# Reading a minibinder interface on L-isoleucine-4-hydroxylase

The starting design is a 78-residue minibinder modelled against a bacterial L-isoleucine-4-hydroxylase, possibly just one domain of the enzyme.

Target sequence: MTDIAILGDRLTKDHHYAIDIHQFRVKTQSGRESPTTSGIHQDGQDWIFMHFIHSHNTEPVISEVHATADEAPPLLHTALEYFLETLIINDKRLYHRASNVRQISPTNMAYRDLLLVTFRQLPEQQKS

Starting binder: MSIIDKLKEKYPVEIVDEFGEEPLAVHIKSAEALAELLGMDDSEVEIDPETITPFEEYYISEDIEEKSAKAEVTIKKR

Predicted starting complex, target first:
Amino acid sequence: MTDIAILGDRLTKDHHYAIDIHQFRVKTQSGRESPTTSGIHQDGQDWIFMHFIHSHNTEPVISEVHATADEAPPLLHTALEYFLETLIINDKRLYHRASNVRQISPTNMAYRDLLLVTFRQLPEQQKS
Amino acid sequence: MSIIDKLKEKYPVEIVDEFGEEPLAVHIKSAEALAELLGMDDSEVEIDPETITPFEEYYISEDIEEKSAKAEVTIKKR
Repeated sequence: MTDIAILGDRLTKDHHYAIDIHQFRVKTQSGRESPTTSGIHQDGQDWIFMHFIHSHNTEPVISEVHATADEAPPLLHTALEYFLETLIINDKRLYHRASNVRQISPTNMAYRDLLLVTFRQLPEQQKS
Repeated sequence: MSIIDKLKEKYPVEIVDEFGEEPLAVHIKSAEALAELLGMDDSEVEIDPETITPFEEYYISEDIEEKSAKAEVTIKKR
């Protein structure tokens, strides 16, 4: 919906996309950290929309946007903490990473819910 | 002026761009800002119903659960 609005604003003609919608829940307990990503990377999409949904008993997860896959100061460094707080990334030009999920209180399970929507432009596929 | 540029007039938004060209990354900090952005949209969307998949659950690991679905769309600018 809003993801489509942002892409539509950038378009000057019709574009065809494959859209993948992923709802992730990352959990941890017993003081263990749970990884969210495996380093600074790209997913191979044209656009990635990350929407924060909810968390319970987690320290803020830091999201970073990088110019390259190499360790360097990020171009953008922020937590996603509020319902529908959104990070949009051109996944062909930029790289990204998120910190591990970590409990605030060790006596309760922690979890973080994220909605990921990816857009991959398709070759013009007129029909069938 | 882009809808992102308009949104910046009312809400804090962080942007990564190339020398004033189209944004490469955007951080929208609230549901209210996101909803306002939706109200600015004049795009037409056509979803191909034959490409829609139902949500399926994946057990990626002990700690990571995923539900995913797919579709193909055409986005049209009016």

The binder pairs two strands with the target through backbone hydrogen bonds: strand 2 follows target residues 86–90, and the long strand 5 follows target residues 15–27. Its helices lie against the target's N-terminal segment and L84. All structures and binding effects here come from computation, not experiment.

Each mutant carries substitutions in the binder and is compared with the reference, the best design so far.

## 1. Positions 4, 24 and 25

Binder L24 packs against target N90, R93 and L94, while binder I4 and A25 only graze the target. What happens with I4->K, L24->R and A25->V?

The mutant is far inferior by the score, and no reliable pose emerges. Replacing a packed leucine with a charged residue is a plausible cause, but the three effects cannot be separated.

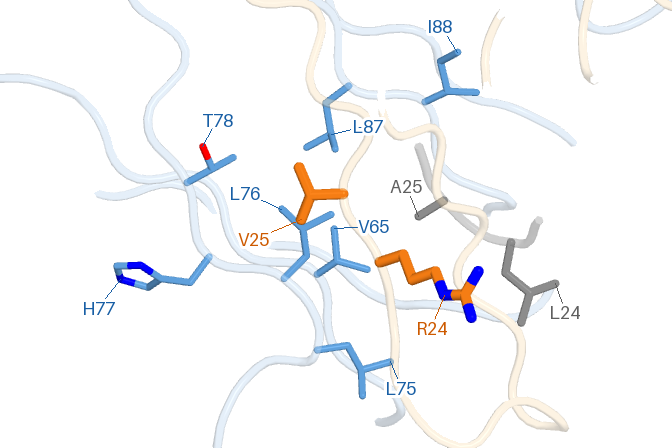
L24->R and A25->V overlaid on the earlier pose near target V65, L75 and I88, with old side chains gray, new ones orange and target residues blue. The close-ups each come from a single predicted structure, whose polar contacts are dashed; some don't hold up in repeat predictions, and the text doesn't count them.

## 2. Positions 67 and 73

Binder K67 pairs its backbone with target Q23; binder V73 pairs with target Y17 and packs against I19. How do K67->L and V73->I fare?

Predicted affinity is higher, and this mutant becomes the reference. Both positions keep their partners. Isoleucine's extra carbon may fill the space beside target I19 better, though either substitution could be responsible.

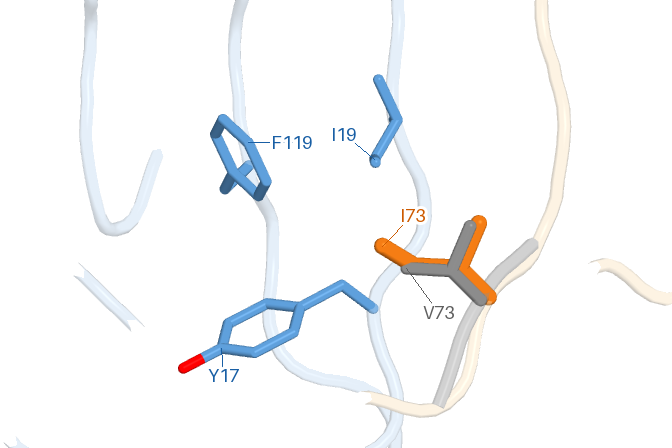
V73->I beside target Y17, I19 and F119.

## 3. Positions 23, 43 and 71

Binder P23 and S43 make only glancing contacts, and binder A71 pairs with target I19. What do P23->I, S43->N and A71->S bring?

The mutant is predicted to bind more weakly. Binder I23 reaches target R10 and the pairing at 71 survives, but binder L24 stops packing against target N90. Losing proline's rigidity or putting a hydroxyl beside a hydrophobic residue might contribute.

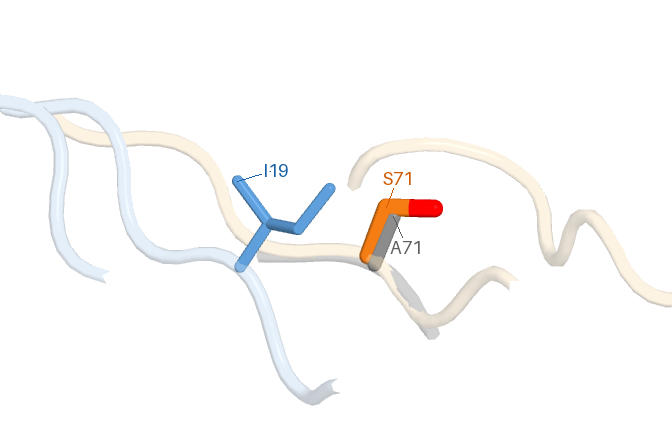
A71->S beside target I19.

## 4. Positions 37, 66 and 70

Binder L37 touches target T2 and I6, binder E66 hydrogen-bonds to target H22 and touches F24, and binder K70 rests against target D20. What follows from L37->F, E66->K and K70->S?

This mutant is superior by the score and becomes the reference. Binder F37 meets target A5 and I88, K66 lies against target H22 and F24, and S70 still touches target D20. Binder L34 gains target H51 and T86. Better packing around helix 2 is one possible explanation, but no substitution is tested alone.

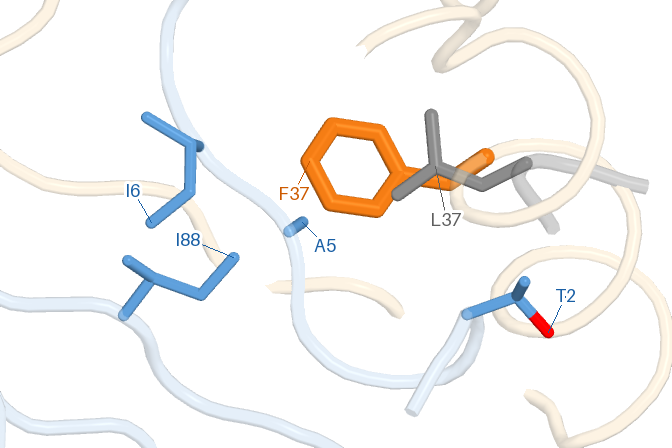
L37->F among target T2, A5, I6 and I88.

## 5. Position 34

Binder L34 now nestles against target H51, L84 and T86. What does L34->N do?

Predicted affinity is much lower. Asparagine hydrogen-bonds to the backbone of target L84 but gives up the leucine's packing, and binder F37 loses target I88. One polar bond apparently cannot replace nonpolar surface here.

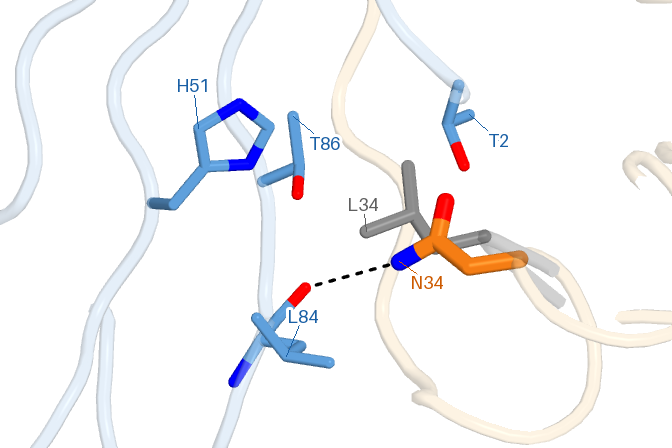
L34->N among target T2, H51, L84 and T86.

## 6. Position 41

Binder D41, in a loop, brushes target I4 and I6. How does D41->L compare?

The mutant is predicted to bind more tightly and is the new reference. Leucine packs against target I6. Hydrophobic neighbours probably suit it better than a carboxylate, which is costly to shield from water.

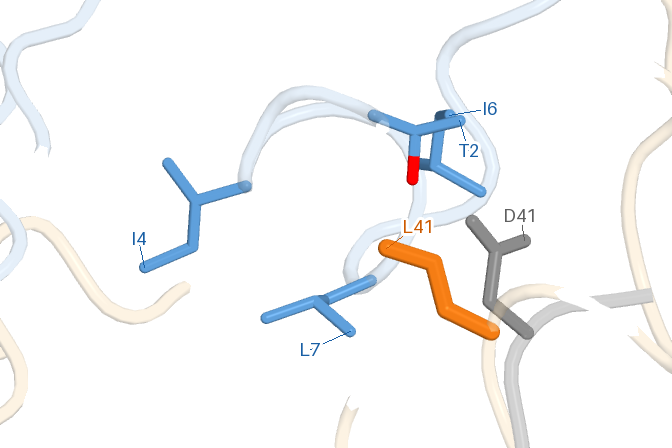
D41->L near target T2, I4, I6 and L7.

## 7. Positions 51 and 65

Binder T51 has no lasting target contact. Binder E65 pairs with target R25, packs against R25 and K27, and forms a salt bridge with the latter. What comes of T51->S and E65->K?

Predicted affinity is higher, so both are carried forward. Binder S51 has no steady partner either, and K65 retains only its backbone pairing. Binder I3 gains target G8 and D9, and F55 regains target I21. The local contacts do not explain the gain, but the salt bridge appears dispensable.

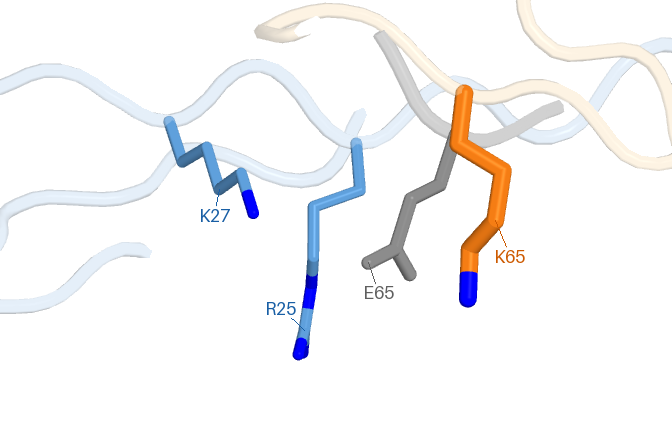
E65->K beside target R25 and K27.

## 8. Positions 55 and 63

Binder F55 packs against target I21, and binder D63 pairs with and touches target K27. What is the effect of F55->E and D63->Y?

The mutant is far inferior by the score, with no dependable placement on the target. A charge beside target I21 or a bulky ring at the end of the pairing could be responsible.

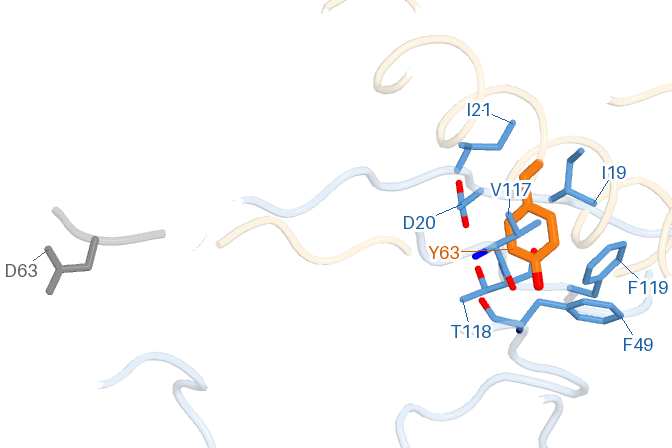
D63->Y overlaid on the earlier pose, with target I19, I21, F49 and F119 drawn.

## 9. Position 67

Binder L67 pairs with target Q23 through its backbone. What happens when L67->K restores the original lysine?

Predicted affinity is essentially unchanged, and the reference stays. The pairing persists, so this side chain seems to matter little. That points to V73->I as the likelier source of the gain in mutant 2.

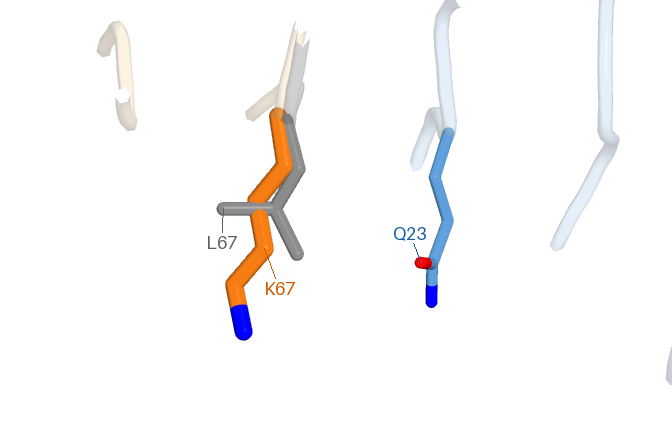
L67->K beside target Q23.

## 10. Positions 22 and 29

Binder E22 touches target I4, while binder K29 skims target Y82 and E85. Where do E22->L and K29->G lead?

The mutant is predicted to bind much more weakly. Binder L22 meets target R10 and G29 remains peripheral, while binder I3 and P23 lose their hold on target residues 7–9. That rearrangement, or a loop loosened by glycine, may be the cost.

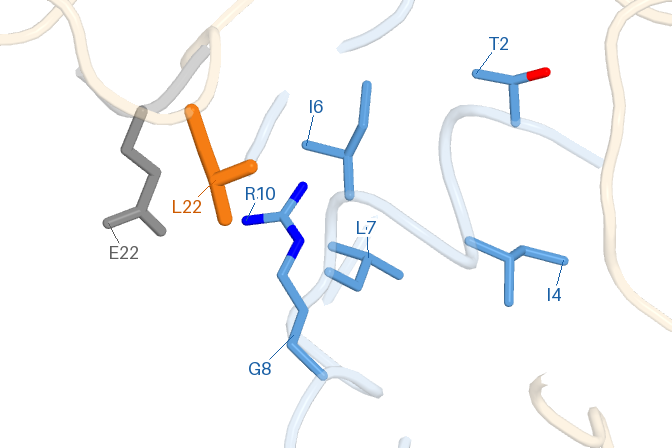
E22->L near target I4, L7 and R10.

## 11. Positions 2, 16 and 26

Binder S2 hardly reaches target D9, V16 packs against target L75, L76 and L94, and V26 pairs with target I88. How do S2->R, V16->W and V26->M perform?

The score is about level, and the reference stays. Binder R2 remains marginal, W16 meets the same leucines, and M26 adds packing with target L7 and I88. Larger hydrophobic residues seem to fit without a net benefit, although opposing effects could cancel.

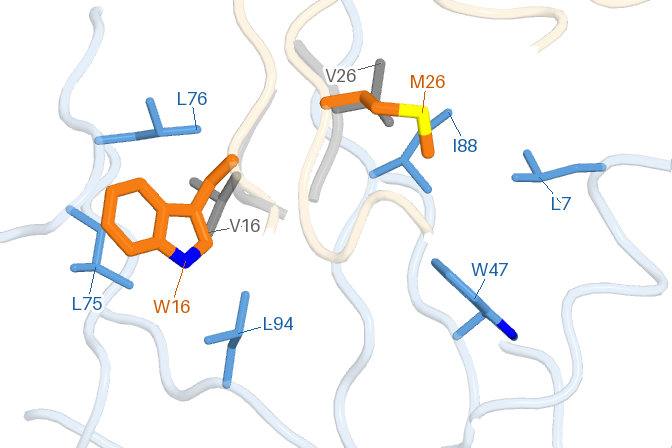
V26->M and V16->W among target L7, L75, L76, I88 and L94.

## 12. Positions 28 and 68

Binder I28 pairs with target T86, and binder S68 touches and hydrogen-bonds to target H22. What changes with I28->H and S68->V?

Predicted affinity is far lower. The pairing at 28 holds, but valine cannot make serine's hydrogen bond, and contacts with target residues 7–9 are lost. The missing hydroxyl or the more polar histidine could each matter.

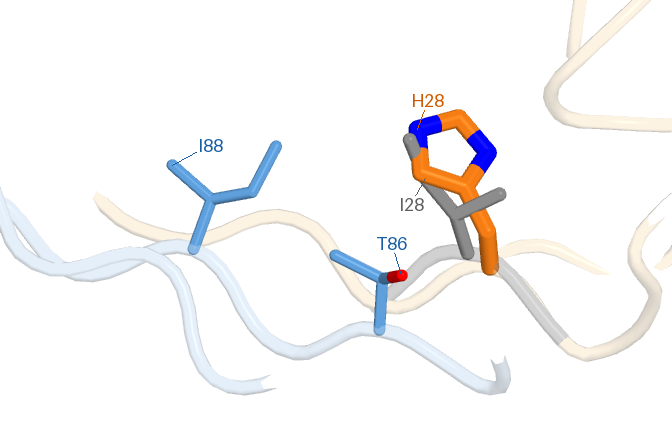
I28->H beside target T86 and I88.

## 13. Positions 64, 70 and 75

Binder I64 touches target V26, S70 touches target D20, and I75 pairs with target H15 while packing against Y17. What results from I64->V, S70->N and I75->Y?

By the score, the mutant is greatly inferior. Binder V64 and N70 keep their partners. Binder Y75 stops packing against target Y17, instead meeting I4, A5 and L11 and hydrogen-bonding to the A5 backbone. The ring may displace the target's N-terminal segment, though its share of the loss is unknown.

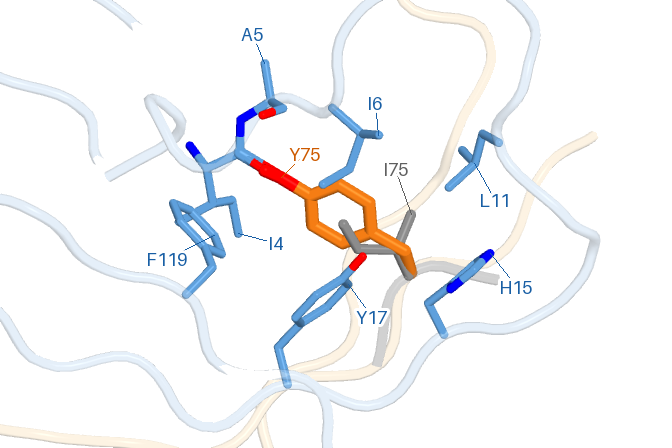
I75->Y among target I4, A5, L11, H15 and Y17.

## 14. Position 75

In the reference, binder I75 still lies against target Y17. What does I75->S do alone?

The mutant is predicted to bind more weakly. Backbone pairing with target H15 survives, but the Y17 packing disappears. Both serine and tyrosine lose that contact, suggesting that a medium-sized aliphatic side chain fits best.

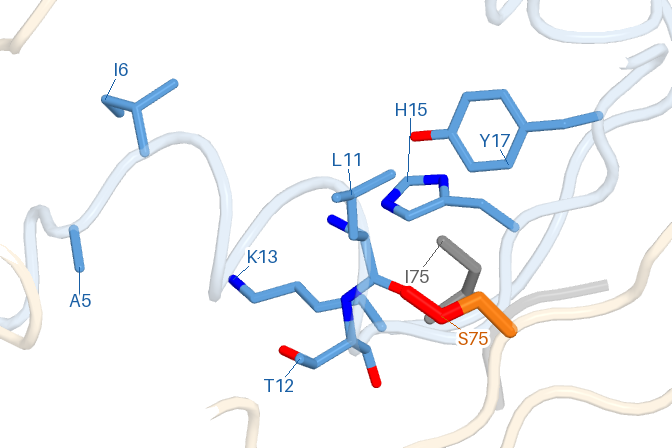
I75->S near target L11, H15 and Y17.

## 15. Position 4

Binder I4 makes only slight contact with target D9. How does I4->R fare?

Predicted affinity is lower. Arginine forms a salt bridge with target D9, but binder I3 loses target G8 and D9. The charge pair may not repay that disturbance, and lysine here may likewise have contributed to mutant 1's result.

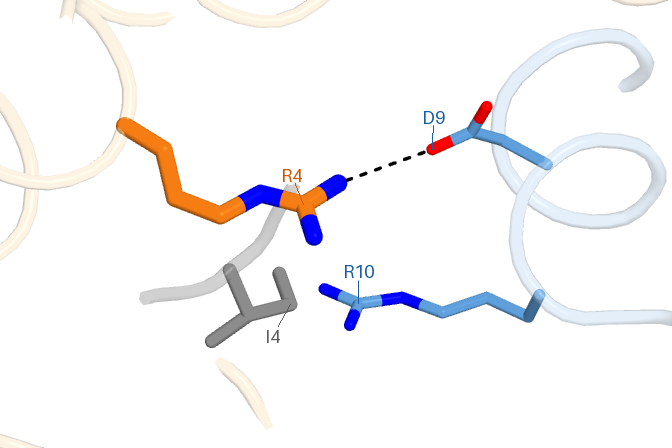
I4->R near target D9 and R10, with the old binder overlaid on the new pose.

## 16. Positions 3 and 43

Binder I3 packs against target G8 and has a backbone hydrogen bond with D9; binder S43 grazes target L11. What about I3->E and S43->D?

The mutant is far inferior by the score. Binder E3 only brushes target I6, D43 meets target A5, and V16 loses target L75 and L76. Added negative charge near target D9 may unsettle the interface.

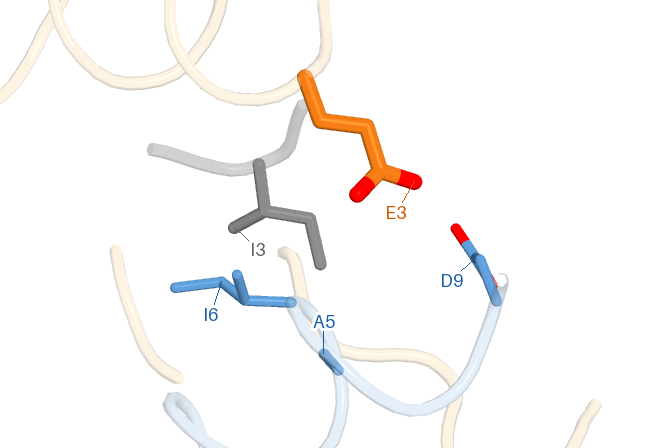
I3->E near target A5, I6 and D9, with the old binder overlaid on the new pose.

## 17. Position 18

Binder E18 forms a salt bridge with target R93. What is the effect of E18->S?

Predicted affinity is about the same, and the reference stays. Serine scarcely reaches target R93, but binder E22 takes over the salt bridge, which may compensate.

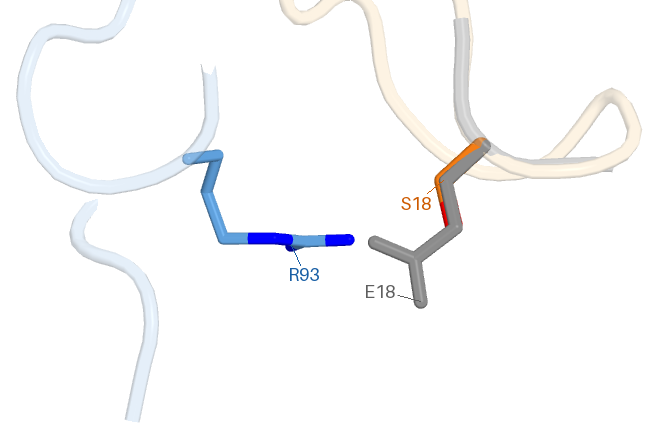
E18->S beside target R93.

## 18. Positions 2 and 73

Binder S2 lies loosely near target D9, while binder I73 pairs with target Y17 and packs against I19 and F119. How do S2->D and I73->F compare?

The mutant is predicted to bind far more weakly. Binder D2 has no stable partner. Binder F73 adds packing with target I4 and Y17, yet contacts with target residues 7–9 vanish. The ring may overfill a space that suits isoleucine, although the added charge could also contribute.

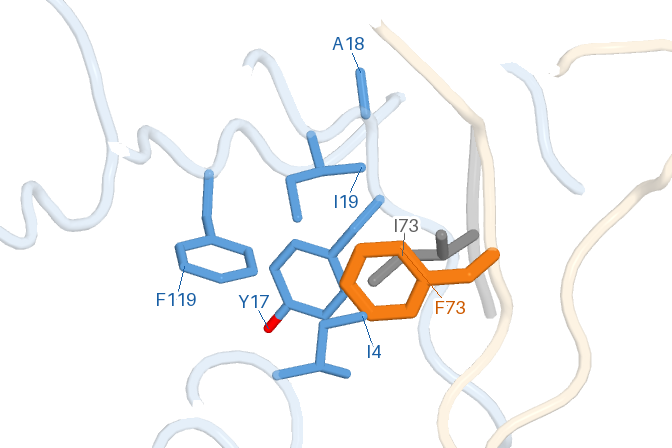
I73->F among target I4, Y17, I19 and F119.

## 19. Positions 64 and 71

Binder I64 packs against target V26, and binder A71 both pairs with and touches target I19. What do I64->L and A71->I produce?

Predicted affinity is much lower. Binder L64 adds target F24 and I71 keeps target I19, but F55 loses target I21. Crowding at 71 or a changed shape at 64 may disturb the neighbouring packing.

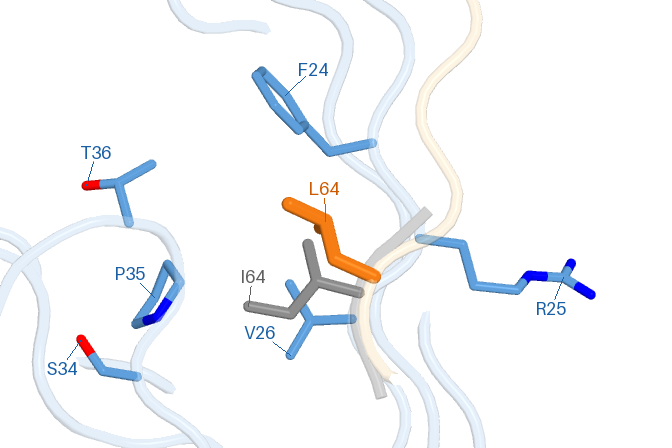
I64->L near target F24, R25 and V26.

## What the target favors

The best design is mutant 7, far superior to the start by the score and with a confidently predicted interface. It carries L37->F, D41->L, T51->S, E65->K, E66->K, K67->L, K70->S and V73->I.

Final binder: MSIIDKLKEKYPVEIVDEFGEEPLAVHIKSAEALAEFLGMLDSEVEIDPESITPFEEYYISEDIKKLSASAEITIKKR

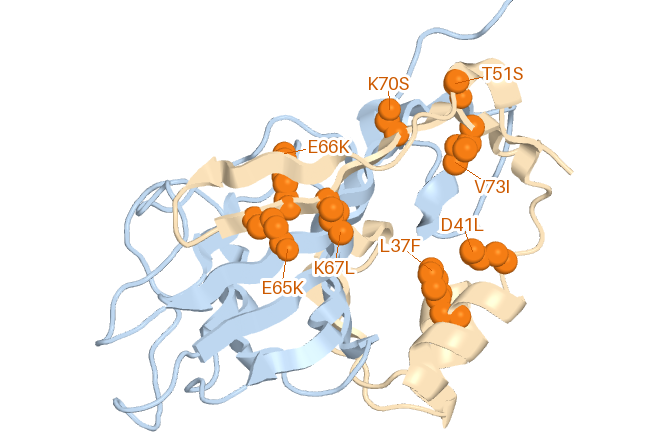
The final complex, with the target pale blue, the binder pale orange and side chains that differ from the start as orange spheres.

The predictions favor two paired strands, binder 24–28 and 63–75, supported by well-fitted hydrophobic side chains. Single substitutions give the clearest evidence: leucine at binder 34 against target H51 and T86, isoleucine at 75 against target Y17, and leucine over aspartate at 41, although its contact with target I6 does not persist in the final model.

Combined substitutions suggest, less firmly, keeping binder I3, L24, F37, F55 and I64, a small A71, a mid-sized I73, and S68 for its hydrogen bond to target H22. Binder positions 18 and 67 look tolerant, and the salt bridge to target K27 seems optional.

The predictions disfavor polar replacements at 34 and 75, added charge at 3 and 4 and, more tentatively, aromatic rings at 73 and 75. Above all, they discourage trading established packing for a lone hydrogen bond or salt bridge.